Side-chain replacements in a minibinder against a bacterial DUF4313 domain-containing protein

The starting design is a 66-residue minibinder with two helices, both lying against a bacterial DUF4313 domain-containing protein.

Target sequence: MIFLNMMRKGWWSMDIKQQIEKFDAENKPFYMVDHEDGVYSLCLPLSFLSEEYRDFGQEAFNQYAIRAGEPVTDGRFYTHGDGHEWKYVFEKAFEGEENLKQITFDCEAGGFFCYSRDFDVLAEYGRRFREICMKEQEFTELVCSALSEDRQPVEEEISTEGMTPFFSAVAELAKDKGFKMQGVKDGALTLTLKGEFAVMVDESGGINYHPYDEVFDIMQEVSELRKSIPQEDIAQGMQMNM

Starting design: MKSKLLKELIQEYFELRSEYREAKKEFLEYGAGDPEAEEIFEEVEEEFFRELHKLKFKIKMALKER

This is the structural model for those sequences.
Amino acid sequence: MIFLNMMRKGWWSMDIKQQIEKFDAENKPFYMVDHEDGVYSLCLPLSFLSEEYRDFGQEAFNQYAIRAGEPVTDGRFYTHGDGHEWKYVFEKAFEGEENLKQITFDCEAGGFFCYSRDFDVLAEYGRRFREICMKEQEFTELVCSALSEDRQPVEEEISTEGMTPFFSAVAELAKDKGFKMQGVKDGALTLTLKGEFAVMVDESGGINYHPYDEVFDIMQEVSELRKSIPQEDIAQGMQMNM
Amino acid sequence: MKSKLLKELIQEYFELRSEYREAKKEFLEYGAGDPEAEEIFEEVEEEFFRELHKLKFKIKMALKER
Repeated sequence: MIFLNMMRKGWWSMDIKQQIEKFDAENKPFYMVDHEDGVYSLCLPLSFLSEEYRDFGQEAFNQYAIRAGEPVTDGRFYTHGDGHEWKYVFEKAFEGEENLKQITFDCEAGGFFCYSRDFDVLAEYGRRFREICMKEQEFTELVCSALSEDRQPVEEEISTEGMTPFFSAVAELAKDKGFKMQGVKDGALTLTLKGEFAVMVDESGGINYHPYDEVFDIMQEVSELRKSIPQEDIAQGMQMNM
Repeated sequence: MKSKLLKELIQEYFELRSEYREAKKEFLEYGAGDPEAEEIFEEVEEEFFRELHKLKFKIKMALKER
């Protein structure tokens, strides 16, 4: 009995945490995240890579620009190689594969992100994709092929459920300051700035925020909007109807 | 068991951002140019972005759910 117990404990497959640690060590700069509800992400955080990987894969995107007769840089940033373009490259690399249907993309300008409920599928794609990225000439041809395809823009639909005249006015005001509406939920409007969550405004005009200068610019105006837009009779509606 | 209110998730997100901001400030003030401090801070940044990604994912999912 002791021998069987030792064999069962010692012959367990690695748990998810150990498997992620192994993946991350072997497939830098890609890493995986366990969201703890049966969903996993594969990540390439382009806007923040270690010094060793700062320009990971970027030469291939530069070669695309050169071949297309485009500038490689605008003096501050590369003209290609954002997370949306990395999505196109990934899709091209694995087009036609049945398991690609298990992958949902959530890419941003600052990073390539995708997720799945199937850890093994996602990890295998991450490993295979990283291997392709390491083959400089092969990866360059893949990037050029993927980026040369004609694509139809897909606009994100933002739910308007729970939108109020006040939230609409705040969203419009904040748009001029570079904020983007991400949605209304639980009686609050959520805004991002430069791809990061920045502000949550409730119907009373209360603000939960990160201290960006742009946030301070809108705080006073949000307060004035609250004063200028009629509030519903909240006191009469505060009785529990359910 | 695992669902948090959107407000709580946003507050955690902002707290994590604030913690990173302070760590980066301290690094820039006392640690920049020291190879050991730079290596330690790189690990801090890596952990920050992993945790930030988890929070962003939860917030995005909460915003999409009814």

Residues belong to the binder unless marked as the target's. Helix 1 rests Ile10, Tyr13 and Phe14 against target Phe197. Helix 2 lays His53 and Phe57 across the target's strands, while Lys56 and Lys60 pair with acidic side chains. All structures and binding outcomes here are predictions from modeled complexes, with nothing measured. Each mutant is built on and compared with the parent, the best design so far.

1. Leu6→Gln + Arg21→Leu + Phe57→Asn ranks far lower. The model cannot place this mutant reliably. Leu6 lay against target Lys185 and Met200, and Phe57 against target His35, Val39 and Tyr115, while Arg21 hardly reached the target. Polar amides are probably poor substitutes at those hydrophobic contacts.

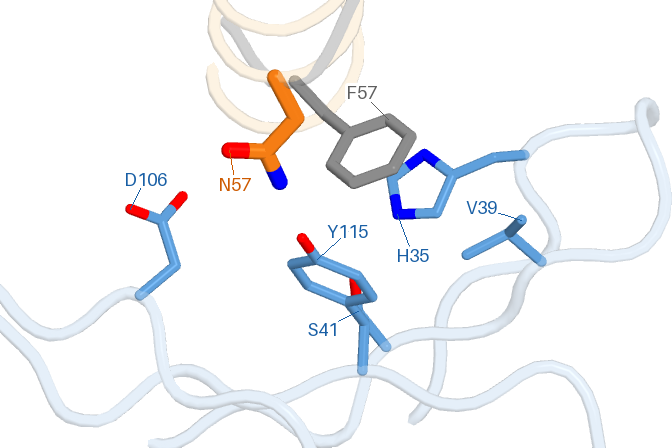
Phe57→Asn laid onto the parent's pose near target His35, Val39 and Tyr115, with the old side chain gray, the new one orange and target residues blue. In every panel, a dashed line is a polar contact in that particular model; the text goes by what most predictions agree on, which may be fewer bonds.

2. Arg17→Met + Phe57→Gln gives a large predicted loss, again without a dependable pose. Methionine cannot reproduce Arg17's salt bridge to target Glu196 or its hydrogen bond to target Tyr212. Removal of the Phe57 ring is shared with mutant 1, making it a suspect.

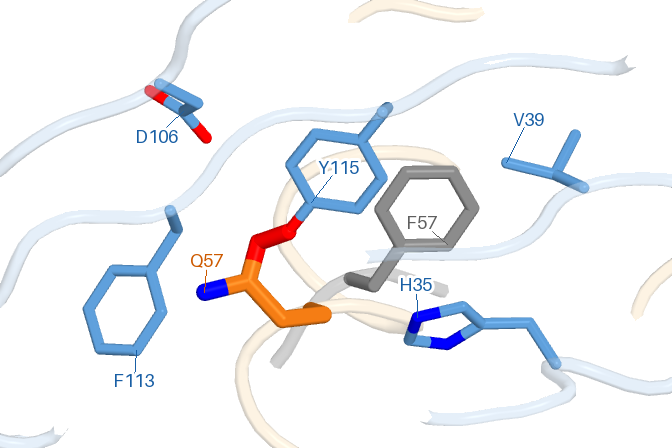
Phe57→Gln near target His35, Val39 and Tyr115.

3. Lys56→Leu + Phe57→His is predicted to bind worse, and the pose moves. Lys56 bridged target Glu108 and Glu196 and hydrogen-bonded to the target's Gly195 backbone; leucine finds no lasting partner. His57 keeps target His35 and hydrogen-bonds to target Asp37, but leaves target Val39 and Tyr115. Either replacement could be responsible.

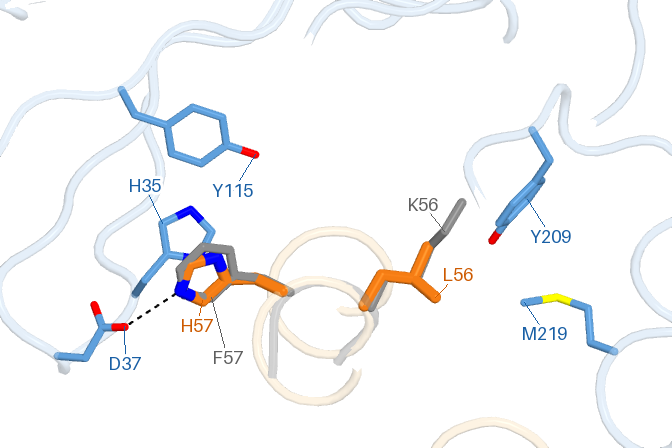
Lys56→Leu + Phe57→His near target His35, Asp37 and Tyr115, with the parent laid onto the new pose.

4. Tyr13→Phe + Phe14→Tyr + Ser18→Gly is much less likely to bind, by the model, and its placement is uncertain. Position 13 loses the hydroxyl suited to its hydrogen bonds with target Glu196 and Phe197. Position 14 gains one that may crowd its niche among target Phe197, Ala198 and Tyr209. Glycine could also loosen the helix.

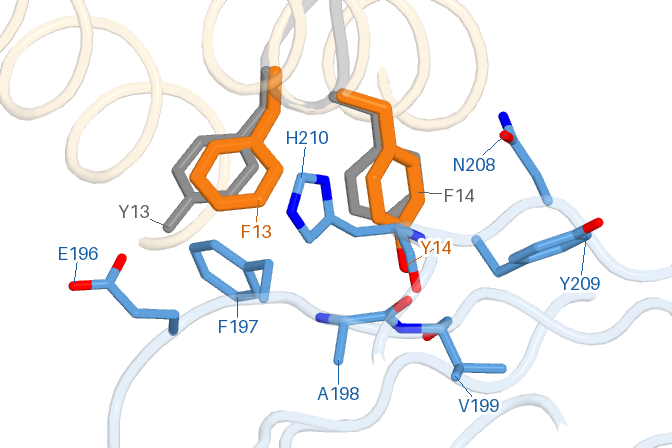
Tyr13→Phe + Phe14→Tyr laid onto the parent's pose beside target Glu196, Phe197 and Tyr209.

5. Ile10→Lys + Arg66→Met ranks lower, with no trustworthy pose. Arg66 only grazed the target, whereas Ile10 sat against target Phe197 and Met200. Putting a charge on that hydrophobic patch is the likelier problem.

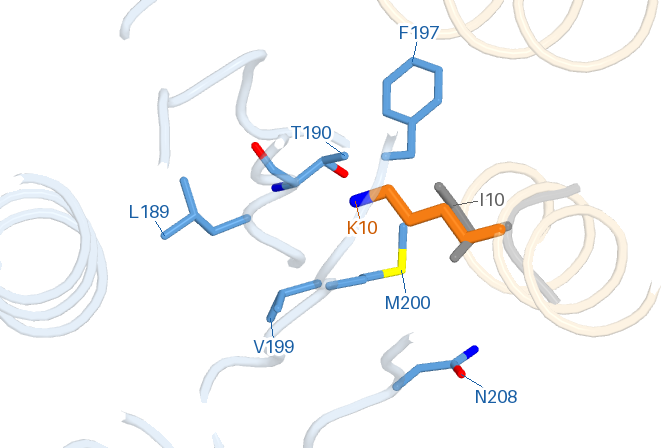
Ile10→Lys laid onto the parent's pose near target Phe197 and Met200.

6. Arg21→Phe + Glu42→Asp + Arg50→Lys is a predicted gain and becomes the parent. Phe21 settles against target His210, where arginine had only brushed target Pro211. Lys50 preserves the salt bridge to target Asp24, and the shorter Asp42 draws back from target Ser50. Elsewhere, Tyr20 meets target Phe48 and Gln11 hydrogen-bonds to target Asn208. The new ring contact plausibly helps, though its share is unknown.

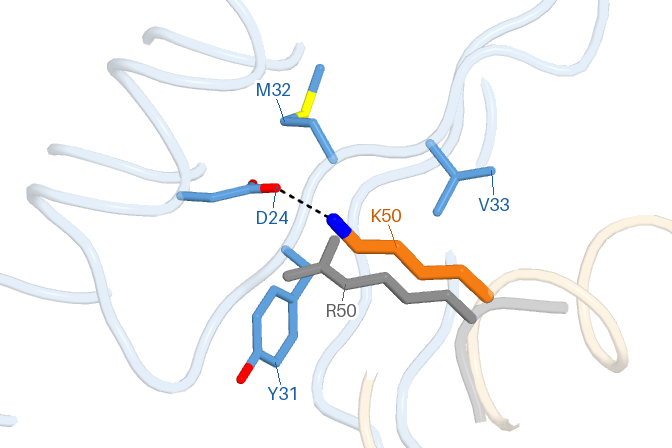
Arg50→Lys beside target Asp24, Tyr31 and Val33.

7. Met61→Lys + Leu63→Lys leaves the ranking about level, so the parent stays. Lys61 gives an idle position a salt bridge to target Asp37, but Lys63 abandons leucine's contacts with target Gln182, Gly183 and Thr190. The pose shifts, and Leu6 and Ile10 lose contacts. Benefit and cost may be cancelling.

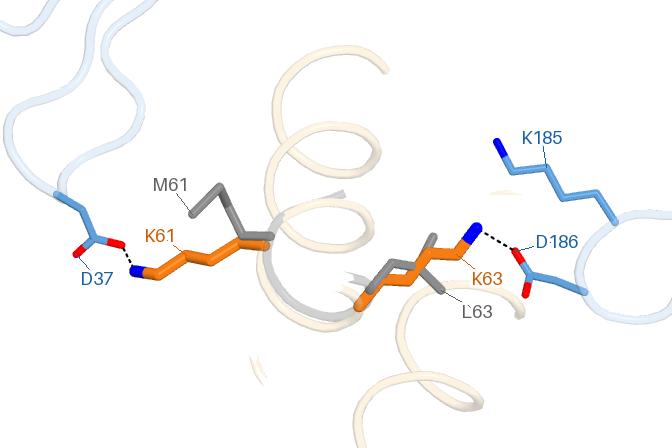
Met61→Lys + Leu63→Lys near target Asp37 and Lys185, with the parent laid onto the new pose.

8. With Arg17→His + Asp42→Phe + Lys54→Glu, predicted binding is essentially unchanged, and the parent is retained. His17 keeps target His210 but loses target Glu196 and Tyr212. Phe42 reaches target Phe48 and Ser50, and Glu54 trades target Val33 for a hydrogen bond to target His35. Arg17 therefore looks replaceable, at least in this company.

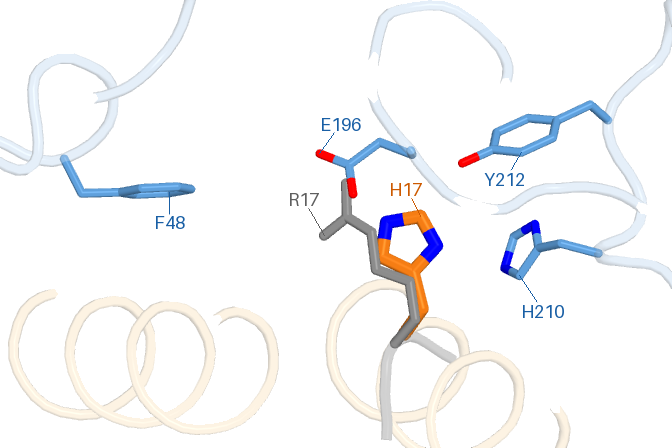
Arg17→His near target Glu196, His210 and Tyr212.

9. Glu46→Leu + Met61→Lys is predicted to bind better and takes over as parent. Glu46 sat close to target Asp24, like charge against like; leucine removes that repulsion and still touches target Tyr31. Lys61 pairs with target Glu36 and Asp37, and Lys50 gains a hydrogen bond to the target's Met32 backbone. Both replacements suit an acidic surface, so either may contribute.

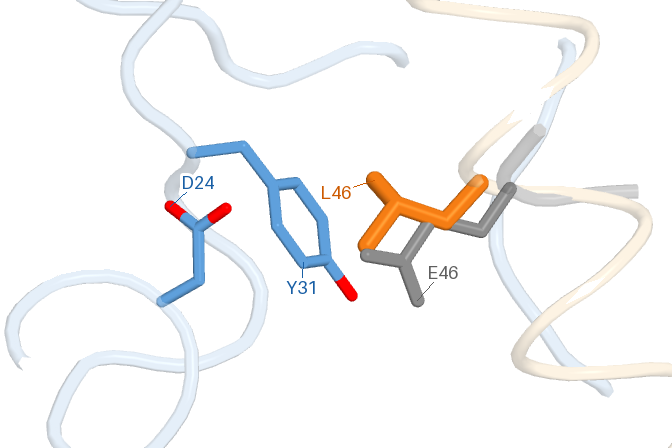
Glu46→Leu beside target Asp24 and Tyr31.

10. Ser18→Glu + His53→Ile + Leu63→Val ranks far lower, in a shifted pose. Ile53 still touches target Cys43 and Phe113 but cannot make histidine's hydrogen bonds to target His35 and Ser41. The shorter Val63 loses its hold on target Gly183, Thr190 and Phe197, and Glu18 finds no partner. Since mutant 7 tolerated losing Leu63, His53 seems the stronger suspect.

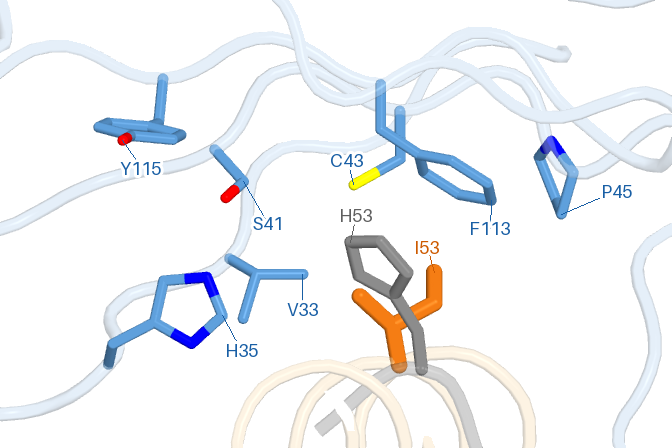
His53→Ile among target His35, Ser41, Cys43 and Phe113.

11. For Ser18→Ala + Glu47→Gln + His53→Glu, predicted binding is much weaker. Positions 18 and 47 have little or no target contact before or after. Glu53 stays against target Val33, Cys43 and Phe113, but the same hydrogen bonds vanish. A carboxylate in this largely nonpolar site is probably costly.

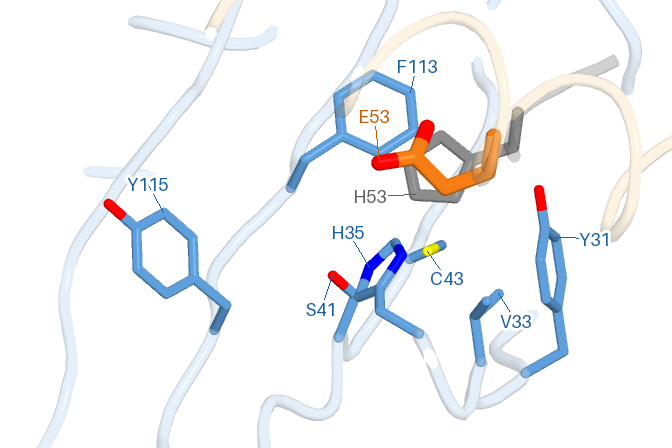
His53→Glu among target Val33, His35, Ser41 and Phe113.

12. Tyr20→Phe + Glu45→Gln + Lys54→His ranks about even and is not kept. Phe20 still meets target Phe48, suggesting the hydroxyl is dispensable. Gln45 adds hydrogen bonds to the target's Phe48 and Leu49 backbone, and His54 moves from target Val33 to His35. Contacts lost at Lys7, Gln11 and Leu63 may offset these.

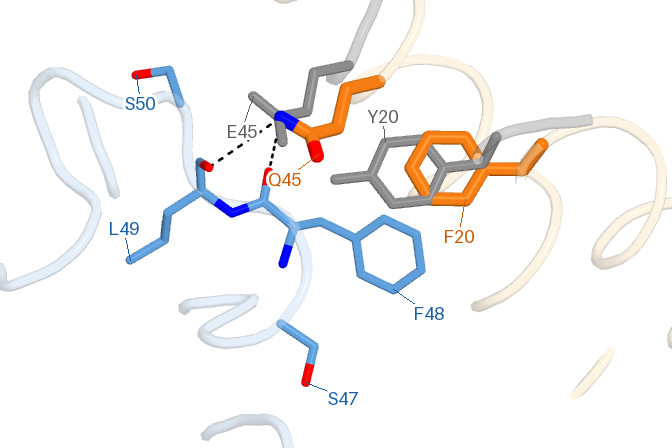
Tyr20→Phe + Glu45→Gln beside target Phe48 and Leu49.

13. Phe49→Leu + His53→Glu is less likely to bind, by the model. Leu49 keeps target Phe48 and picks up target Tyr31, but no longer reaches target Cys43, Pro45 or Phe113. Glu53 again lacks histidine's hydrogen bonds. The contacts do not explain why this drop is smaller than mutant 11's.

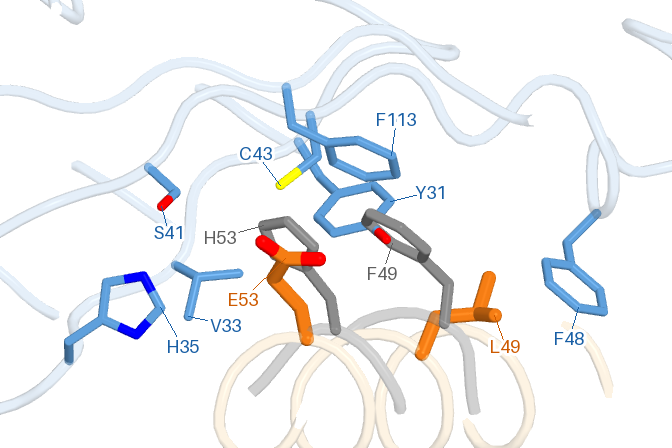
Phe49→Leu + His53→Glu near target Tyr31, Cys43, Phe48 and Phe113.

14. Tyr13→Gln + Arg66→His brings no clear predicted gain or loss, and the parent stands. Gln13 gives up target Glu196 and Phe197, His66 drops the salt bridge to target Glu161, and the pose shifts. The contacts leave this tolerance unexplained, but it argues against blaming Tyr13 alone for mutant 4.

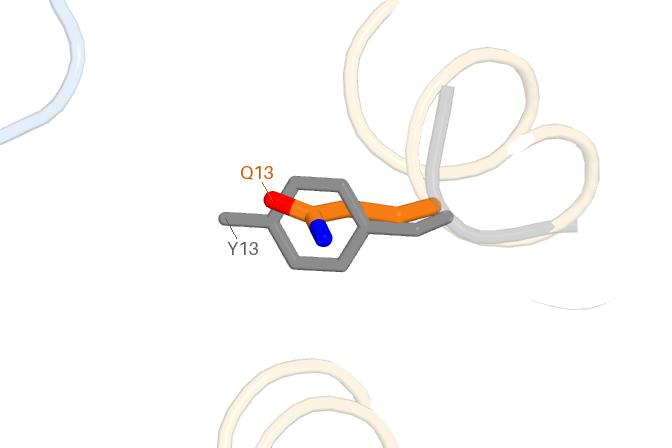
Tyr13→Gln with the parent laid onto the new pose, where no target residue is close enough to draw.

15. Phe21→Arg + Leu46→Glu produces a large predicted loss. Both positions revert to their starting residues. Arg21 loses target His210, and Glu46 again sits near target Asp24, though it also pairs with target Lys28. Lys61 is still present, so Phe21, Leu46 or both evidently matter.

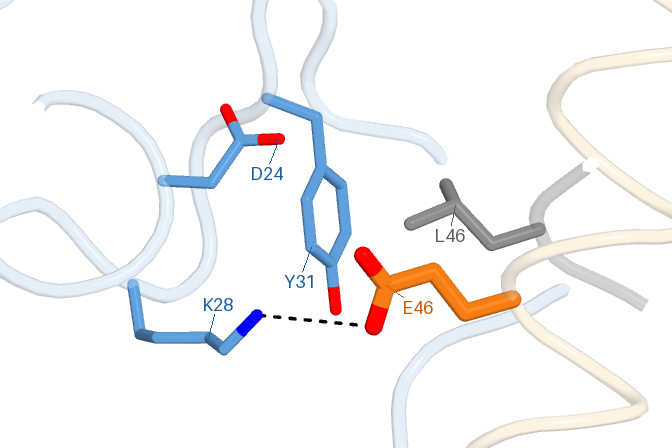
Leu46→Glu near target Asp24, Lys28 and Tyr31.

The best design is mutant 9, carrying Arg21→Phe + Glu42→Asp + Glu46→Leu + Arg50→Lys + Met61→Lys. It is predicted to bind far better than the start, with a confidently modeled interface.

Final design: MKSKLLKELIQEYFELRSEYFEAKKEFLEYGAGDPEAEEIFDEVELEFFKELHKLKFKIKKALKER

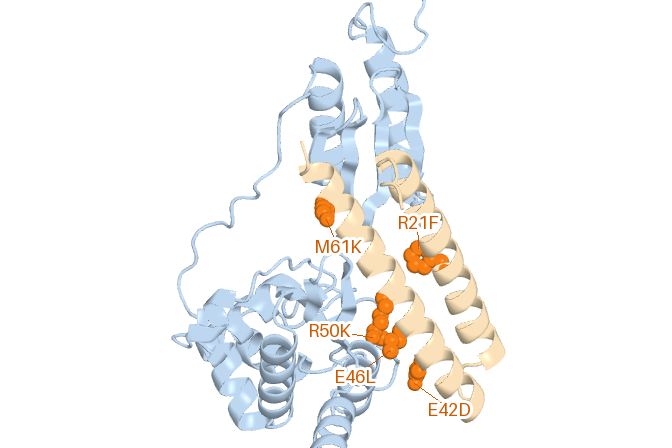
The final complex, with the target pale blue, the binder pale orange and side chains that differ from the start as orange spheres.

The predictions favor the following, with the caveat that no replacement was tested alone. On helix 1, keep hydrophobic Ile10 and Phe14 against target Phe197, and an aromatic ring at 21 against target His210. On helix 2, keep Phe49 and Phe57 for their nonpolar contacts, and His53, which both fills its site and hydrogen-bonds to target His35 and Ser41. Lysines at 50, 56, 60 and 61 complement the target's acidic side chains, and leucine suits position 46. Positions 13, 17, 20, 42, 45, 54, 63 and 66 appear more forgiving. Avoid an acid near target Asp24, a charge at 10, glutamate or isoleucine at 53, and polar side chains at 57.